Mutations in a minibinder directed at an S4 domain-containing protein

Target, an RNA-binding S4 domain-containing protein from Metamycoplasmataceae: MTILIKGEFLTIGQLIKKIKLIDSGGQIKQFMQSHQVKINGKLINTRNTKVRVGDTIWIDDQLYTIKAQNNEE

Starting design, a helical minibinder of 89 residues: GENPEYMSKEAAEEFEKLGDDGYYIRTALKNMKGYSLKEQIKVLKHLVKEFRNIDPKILEEIIIFILRKHGIGSPSLIREAKRIIKEAQ

Here is the predicted structure of the unmutated complex.
């Protein structure tokens, strides 16, 4: 799945909420504890990790990529 | 072998015209360095599907150039990239 972002980055927590894997930010801690999240092949465990254009993200073996939307150009 | 891989002038011009999409393609391919072949194939299938609007010959040149430039372009992966692009037609 390709995820479009308007700014330079999102945090992984913001991404998980944006793609509706959770309903609210209050659920992110439990989500991160119960799911495997990798960014560019590295397992991560904090919701504040930044993801940027071109990052490959694996959540429970599902691939997500980050692409720019409506950049300044 | 010993010389760097280069795109044709046409492919290089089309790659430059992609702008942010070109950066996205290059960066996603670079970031899969160290992935298993199966994981790399999933990334390639995803990108090729997303960019089916690009001339497949041009897209192939772009992808192979990037893979070889970043030391990812094993013969097996190059073969799979060509197959994936052809099958997306």
């Amino acid at each position: 799945m390709t995820i479009l972002i308007k700014g330079e980055f999102l945090t992984i927590g913001q991404l998980i909420k944006k793609i509706k894997l959770i309903d609210s930010g209050g659920q992110i801690k439990q989500f991160m504890q119960s799911h495997q999240v990798k960014i560019n092949g590295k397992l991560i465990n904090t919701r504040n990790t930044k993801v940027r254009v071109g990052d490959t993200i694996w959540i429970d073996d599902q691939l997500y990529t980050i692409k720019a939307q409506n950049n300044e150009e | 072998g010993e010389n760097p891989e280069y795109m044709s002038k046409e492919a290089a011009e089309e790659f430059e015209k992609l702008g942010d999409d070109g950066y996205y393609i290059r960066t996603a391919l670079k970031n899969m360095k160290g992935y298993s072949l199966k994981e790399q194939i999933k990334v390639l299938k995803h990108l090729v599907k997303e960019f089916r609007n690009i001339d497949p010959k041009i897209l192939e040149e772009i992808i192979i150039f990037i893979l070889r430039k970043h030391g990812i372009g094993s013969p097996s992966l190059i073969r799979e990239a060509k197959r994936i692009i052809k099958e997306a037609q």

The site lay mainly on the target's strands, where hydrophobic Val53, Trp58 and Leu63 sat among polar Thr2, Thr65 and Lys67, and extended to a loop carrying Asn40 and Gly41. The binder covered it with helices 2 and 3 and their connecting loop. All structures and binding effects described here are model predictions, not experimental findings. Each trial modified the best design so far, called the current lead.

Trial 1 combined Asn31→Leu and His46→Arg. In helix 2, Asn31 had touched target Asn40 and hydrogen-bonded to the Gly54 backbone. In helix 3, His46 had rested against target Met1, Thr2, Leu63 and Thr65, hydrogen-bonding to both threonines. The variant was predicted to bind far more loosely than the current lead. No reliable pose emerged. Leucine's side chain cannot hydrogen-bond, and arginine may have been too long to bridge the threonines.

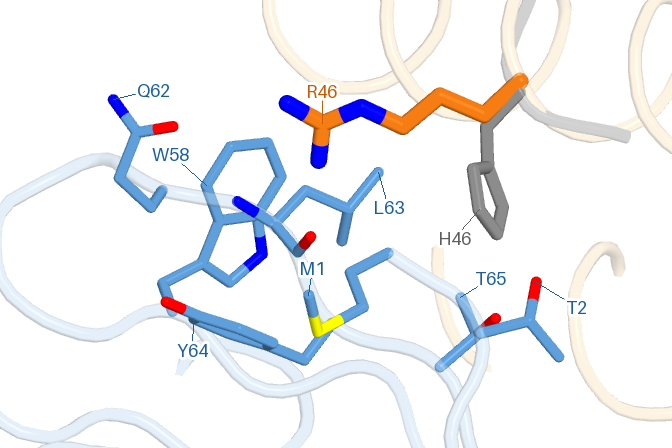
His46→Arg overlaid on the earlier pose, with the old side chain gray, the new one orange and target residues, including Thr2, Leu63 and Thr65, blue. Throughout, dashed lines are the polar contacts of just the one model drawn; the discussion ignores those that don't recur across predictions.

Trial 2 made Ala12→Val, Arg26→Lys, Tyr35→Gly and His46→Phe. The first two positions had no stable target contact, whereas loop residue Tyr35 had touched target Asn40 and hydrogen-bonded to Thr56, Trp58 and the Gly41 backbone. According to the prediction, the variant bound far worse. Its placement was uncertain. Removing the tyrosine ring and the histidine's hydrogen bonds plausibly weakened two patches at once.

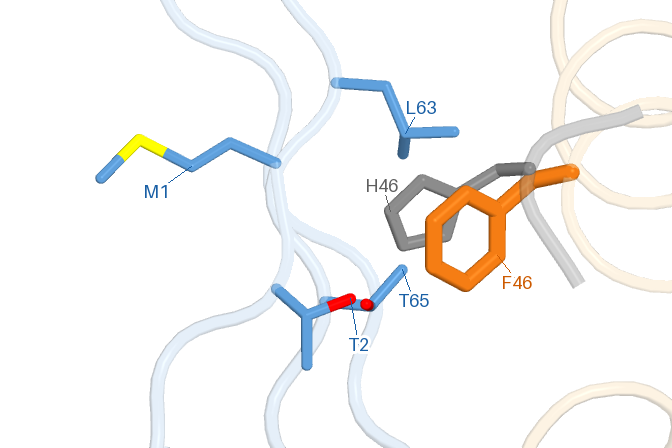
His46→Phe beside target Met1, Thr2, Leu63 and Thr65.

Trial 3 comprised Thr27→Gln, Ala28→Lys, Glu39→Tyr and Glu50→Gln. On the target, Thr27 had met Gly54, Ala28 had grazed Gly54 and Thr56, Glu39 had leaned on Trp58, and Glu50 had bonded to Thr2 and Lys67. Introducing these mutations was predicted to lower binding sharply. The complex could not be modelled confidently; losing the salt bridge to target Lys67 and crowding binder position 28 were possible causes.

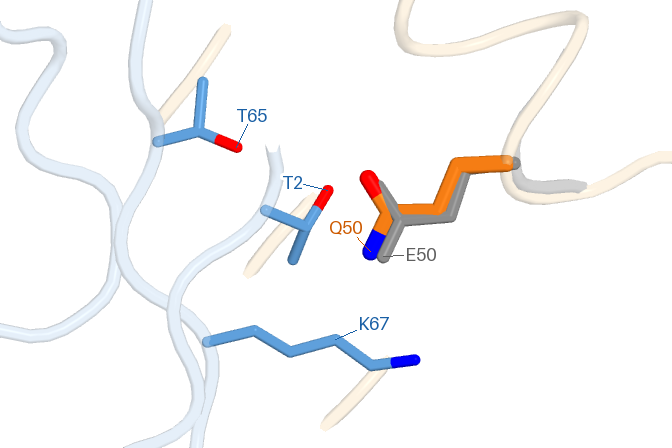
Glu50→Gln overlaid on the earlier pose, with target Thr2, Thr65 and Lys67.

Trial 4 introduced Tyr23→Leu, Thr27→Tyr, His46→Thr and Phe51→Gln. Tyr23 had lain against target Val53, and Phe51 had brushed target Lys67. Modelled binding was much looser than the current lead's. Leu23 made no lasting contact and Thr46 reached only target Thr65, while Tyr27 and Gln51 kept their predecessors' contacts. The smaller side chains at 23 and 46 probably covered too little of the site.

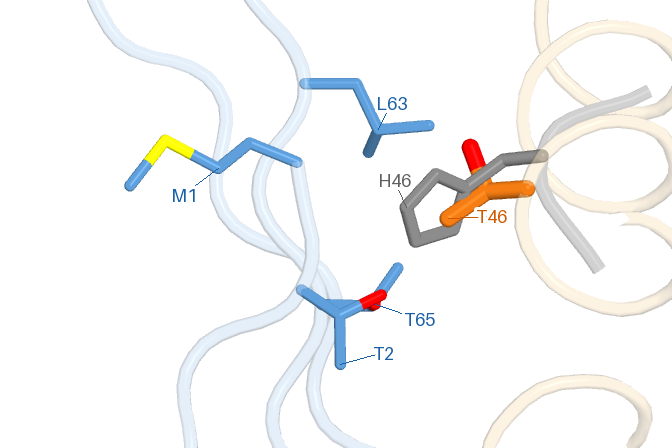
His46→Thr with target Met1, Thr2, Leu63 and Thr65.

Trial 5 paired Tyr24→Pro with Phe51→Ser. Tyr24 had spanned target Val53, Thr65, Ile66 and Lys67, hydrogen-bonding to Thr65. In the prediction, the variant bound far worse. It had no dependable pose. Proline removed a broad aromatic surface and, lacking a backbone amide hydrogen, may also have distorted helix 2.

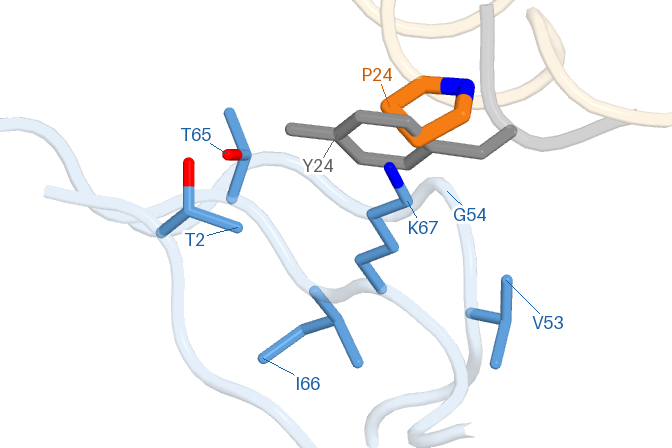
Tyr24→Pro near target Val53, Thr65, Ile66 and Lys67.

Trial 6 made Tyr23→Lys, Tyr24→Gly, Asn31→Arg and Lys42→Arg. The two tyrosines had shared target Val53, and Lys42 in helix 3 had lain along target Trp58. These changes were expected to lower binding greatly. No binding mode was established. Losing both aromatic rings was a likely cause, although no mutation was tested alone.

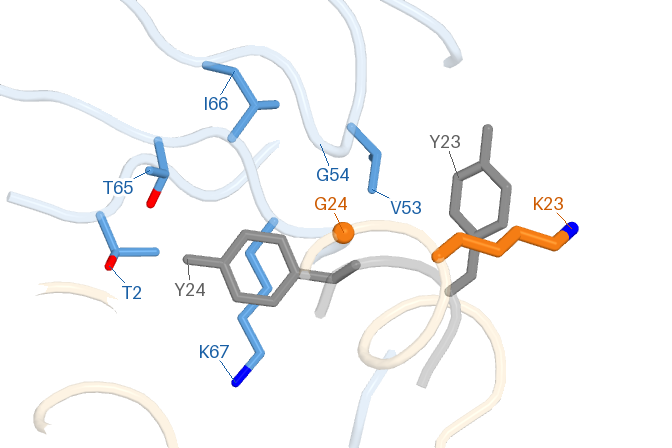
Tyr24→Gly and Tyr23→Lys near target Val53, Thr65 and Lys67.

Trial 7 combined Glu50→Ile and Phe51→Tyr. Glu50 had formed a hydrogen bond with target Thr2 and a salt bridge with target Lys67. Computed binding was far looser than the current lead's. The new contacts could not be assigned, but isoleucine can make neither polar interaction, which may explain the decline.

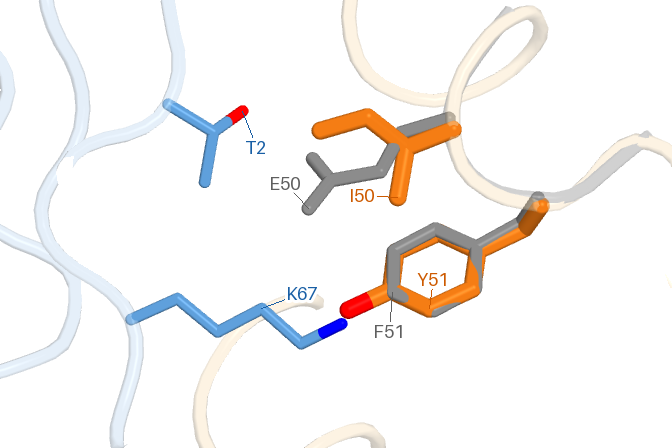
Glu50→Ile and Phe51→Tyr overlaid on the earlier pose, with target Thr2 and Lys67.

Trial 8 comprised Tyr24→Arg, Asn31→Tyr, Tyr35→Phe and Glu39→Asp, replacing residues that had covered target Thr65, Asn40 and Trp58, among others. According to the model, the variant bound far worse. It could not be placed reliably. Arginine may have been a poor substitute for the ring at 24, and tyrosine too bulky at 31.

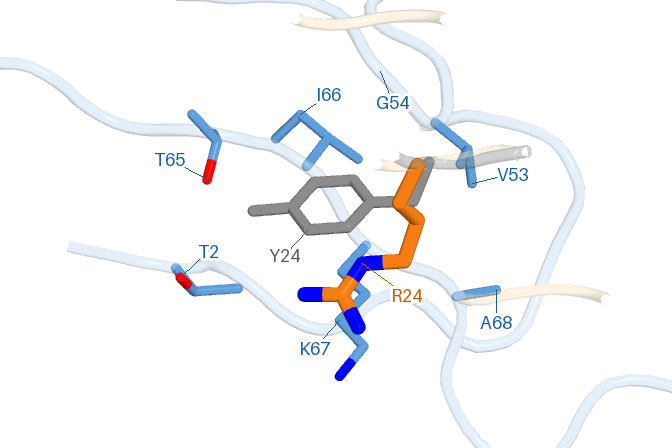
Tyr24→Arg overlaid on the earlier pose, with target Val53, Thr65, Ile66 and Lys67.

Trial 9 paired Ala28→Gly with Glu39→Lys, altering light contacts with target Gly54 and Thr56 and packing against Trp58. Introducing the pair was predicted to reduce binding severely. The pose was unresolved. Glycine may have destabilized helix 2, and the new lysine may have been repelled by target Lys38.

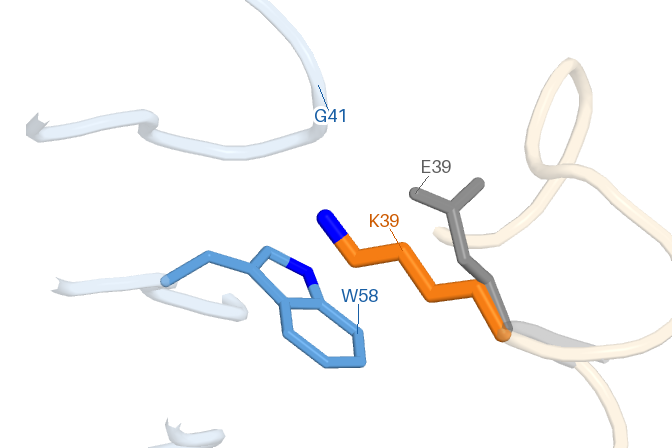
Glu39→Lys overlaid on the earlier pose, with target Gly41 and Trp58.

Trial 10 made Ile41→Val and Lys42→Arg in helix 3. Ile41 had no persistent target contact, and Lys42 had touched target Trp58. The variant was predicted to bind more tightly and became the current lead. Arg42 kept that contact and added a salt bridge to target Asp61 and a hydrogen bond to its backbone. Arginine's reach and extra hydrogen-bond donors probably helped, although Val41, still without a target partner, could have acted indirectly.

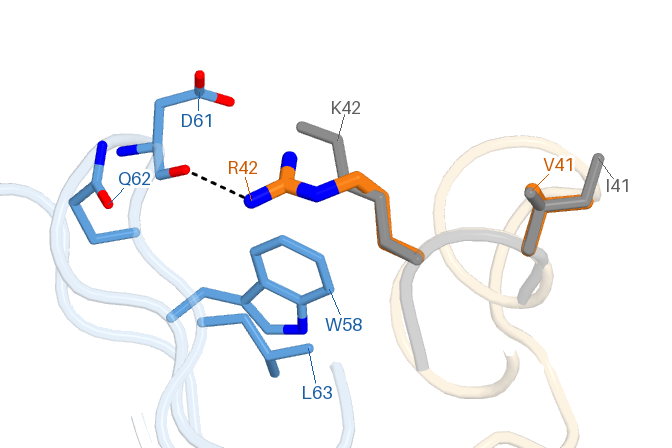
Lys42→Arg and Ile41→Val with target Trp58, Asp61, Gln62 and Leu63.

Trial 11 introduced Tyr23→Asp, Thr27→Leu, His46→Phe and Phe51→Tyr, at positions facing target Val53, Gly54, the threonine pair and Lys67, respectively. By the prediction, this variant bound far worse than the new lead. Phe46 preserved the histidine's packing without its hydrogen bonds, Asp23 disengaged, Leu27 only skimmed the target, and Glu50 lost its packing against target Thr2. A new hydrogen bond from Tyr51 to target Lys67 apparently could not compensate.

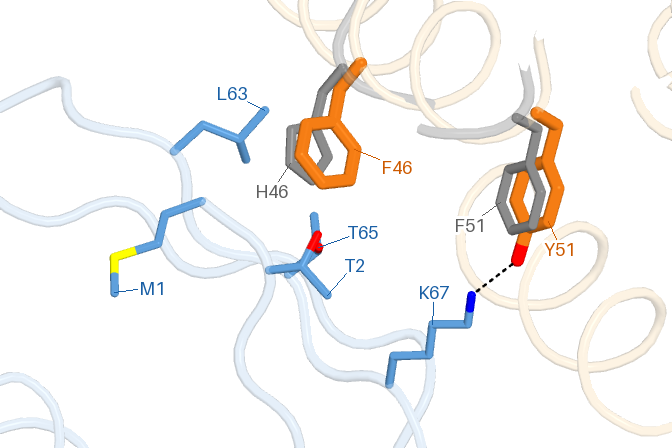
His46→Phe and Phe51→Tyr with target Thr2, Leu63, Thr65 and Lys67.

Trial 12 comprised Asp21→Glu, Tyr23→Phe, Arg42→Glu and Glu50→His. Asp21 and Glu50 had formed salt bridges with target Lys67, and Arg42 with target Asp61. The mutations were computed to lower binding sharply. The pose shifted and all three bridges disappeared. Phe23 settled on target Thr2, Ile66 and Lys67, while Tyr24 moved toward target Met1 and lost its hydrogen bond to Thr65. Although binder Asp20 now paired with Lys67, disrupted charge matching was a likely cause.

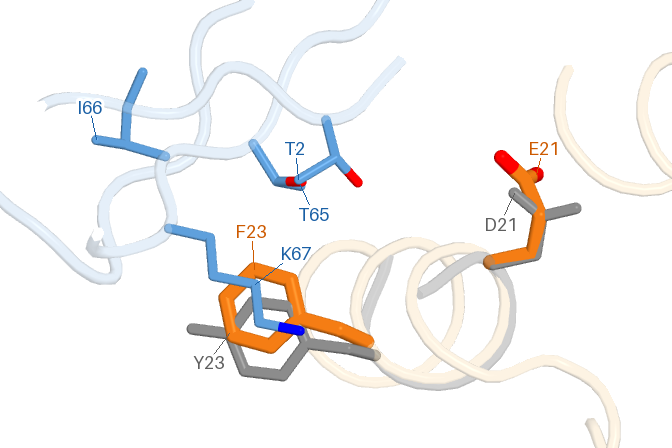
Tyr23→Phe and Asp21→Glu near target Thr2, Ile66 and Lys67, with the old binder overlaid on the new pose.

Trial 13 paired Asn31→Asp with Glu39→Gln, where the old residues had engaged the target's Gly54 backbone and Trp58. Predicted binding was much looser than the current lead's. No trustworthy pose resulted. Both mutations roughly preserve shape, which pointed to charge or hydrogen bonding; aspartate, for example, cannot donate to a backbone carbonyl as asparagine can.

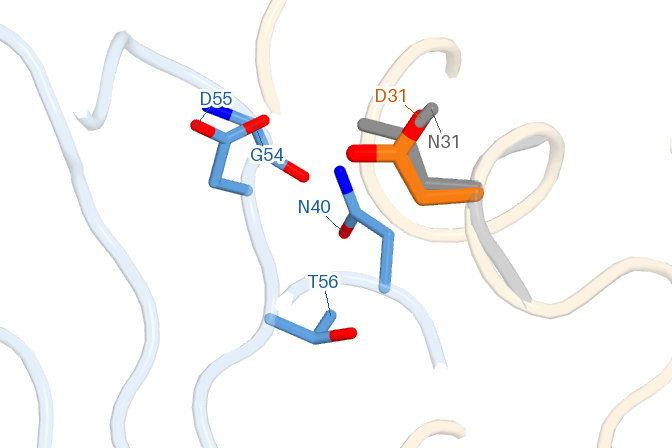
Asn31→Asp overlaid on the earlier pose, with target Asn40, Gly54, Asp55 and Thr56.

Trial 14 made Tyr35→Phe, Arg42→Lys, Phe51→Tyr and Gly73→Ala. Tyr35 had hydrogen-bonded to target Gly41, Thr56 and Trp58, and Arg42 to target Asp61; Gly73 had no regular target contact. According to the prediction, the variant bound far worse. Phe35 lost the hydrogen bonds and the Trp58 packing, and Lys42 did not engage Asp61, while Tyr51 again bonded to target Lys67. Those losses probably mattered, though Ala73 might also have strained its loop.

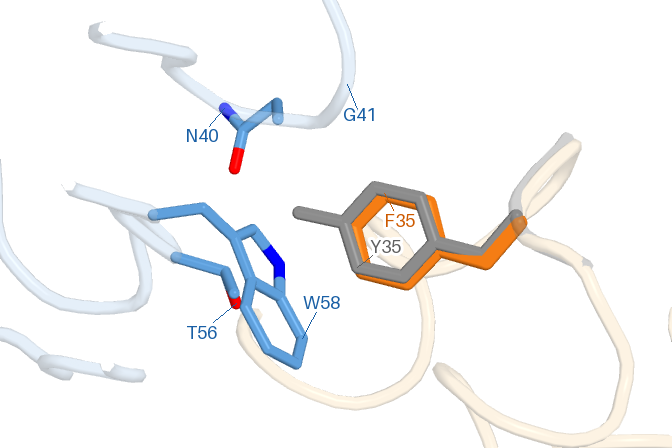
Tyr35→Phe with target Asn40, Gly41, Thr56 and Trp58.

Trial 15 made Ala28→Val, Tyr35→Leu, Arg42→Lys and Ile63→Leu. Ala28 had grazed target Gly54 and Thr56, Tyr35 and Arg42 had both touched target Trp58, and binder Ile63, in helix 4, had no stable target contact. Introducing these mutations was predicted to raise binding, and the variant became the current lead. Val28 rested against target Gly54, Leu35 against target Asn40 and Trp58, and binder Val43 gained contact with Trp58. Lys42 touched target Trp58 and Leu63 and hydrogen-bonded to the Asp61 backbone. Improved nonpolar packing may have outweighed the lost polar bonds, since Leu35, unlike Phe35, stayed on Trp58, but no single mutation could be credited.

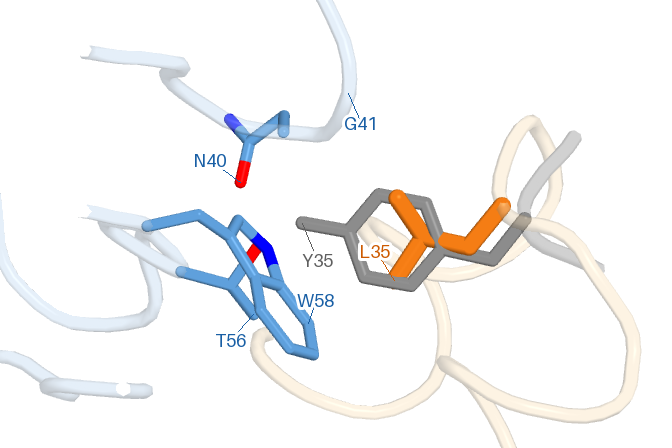
Tyr35→Leu with target Asn40, Gly41, Thr56 and Trp58.

Trial 16 combined Leu37→Phe in helix 3 and Glu80→Ala in helix 5, where neither residue had consistently touched the target. Modelled binding was about on par with the current lead, which was retained. The new side chains also stayed out of the interface, probably explaining the lack of effect.

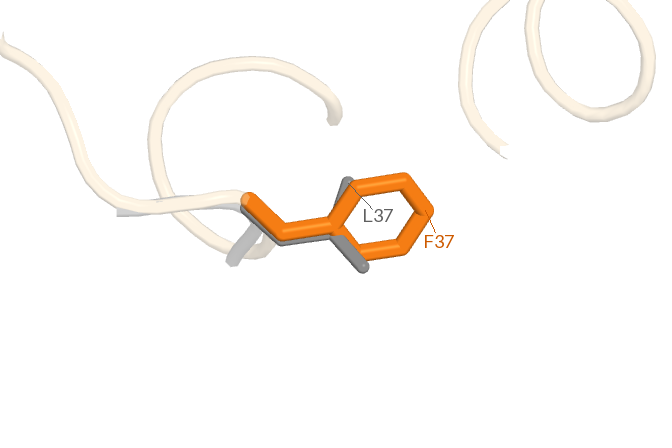
Leu37→Phe, with no target residue near enough to be drawn.

The best design overall came from trial 15 and was predicted to bind far better than the starting design. It carried Ala28→Val, Tyr35→Leu, Ile41→Val and Ile63→Leu, with position 42 restored to lysine. Its interface was modelled confidently and included a salt bridge from Glu39 to target Lys38.

Final design: GENPEYMSKEAAEEFEKLGDDGYYIRTVLKNMKGLSLKEQVKVLKHLVKEFRNIDPKILEEILIFILRKHGIGSPSLIREAKRIIKEAQ

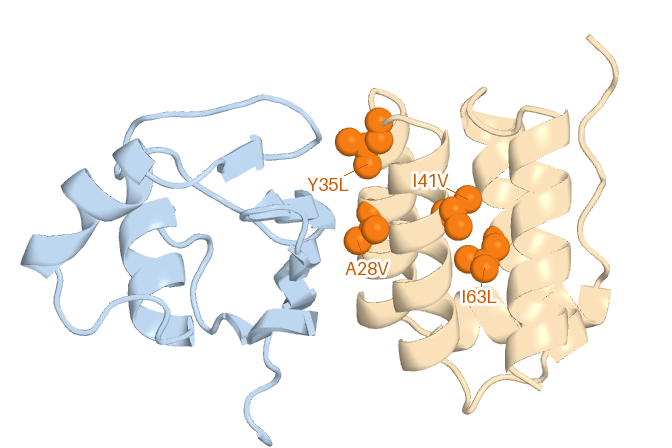
The final complex, with the target pale blue, the binder pale orange and side chains that differ from the start shown as orange spheres.

Because every trial changed several residues, preferences at single positions remained inferences. The predictions favored tyrosines at binder positions 23 and 24 over the target's Val53 patch, asparagine at 31 to bond with the target backbone, and histidine at 46 to bridge target Thr2 and Thr65. They favored acidic side chains at 21 and 50 facing target Lys67, and at 39 facing target Lys38. Compact aliphatic residues suited positions 28, 35 and 43, against target Gly54 and Trp58, and a long basic side chain at 42 could lie along Trp58 and reach Asp61. The predictions disfavored variants that put glycine or proline in helix 2, neutralized or reversed interface charges, replaced Asn31 or His46, or gave up packing against target Trp58.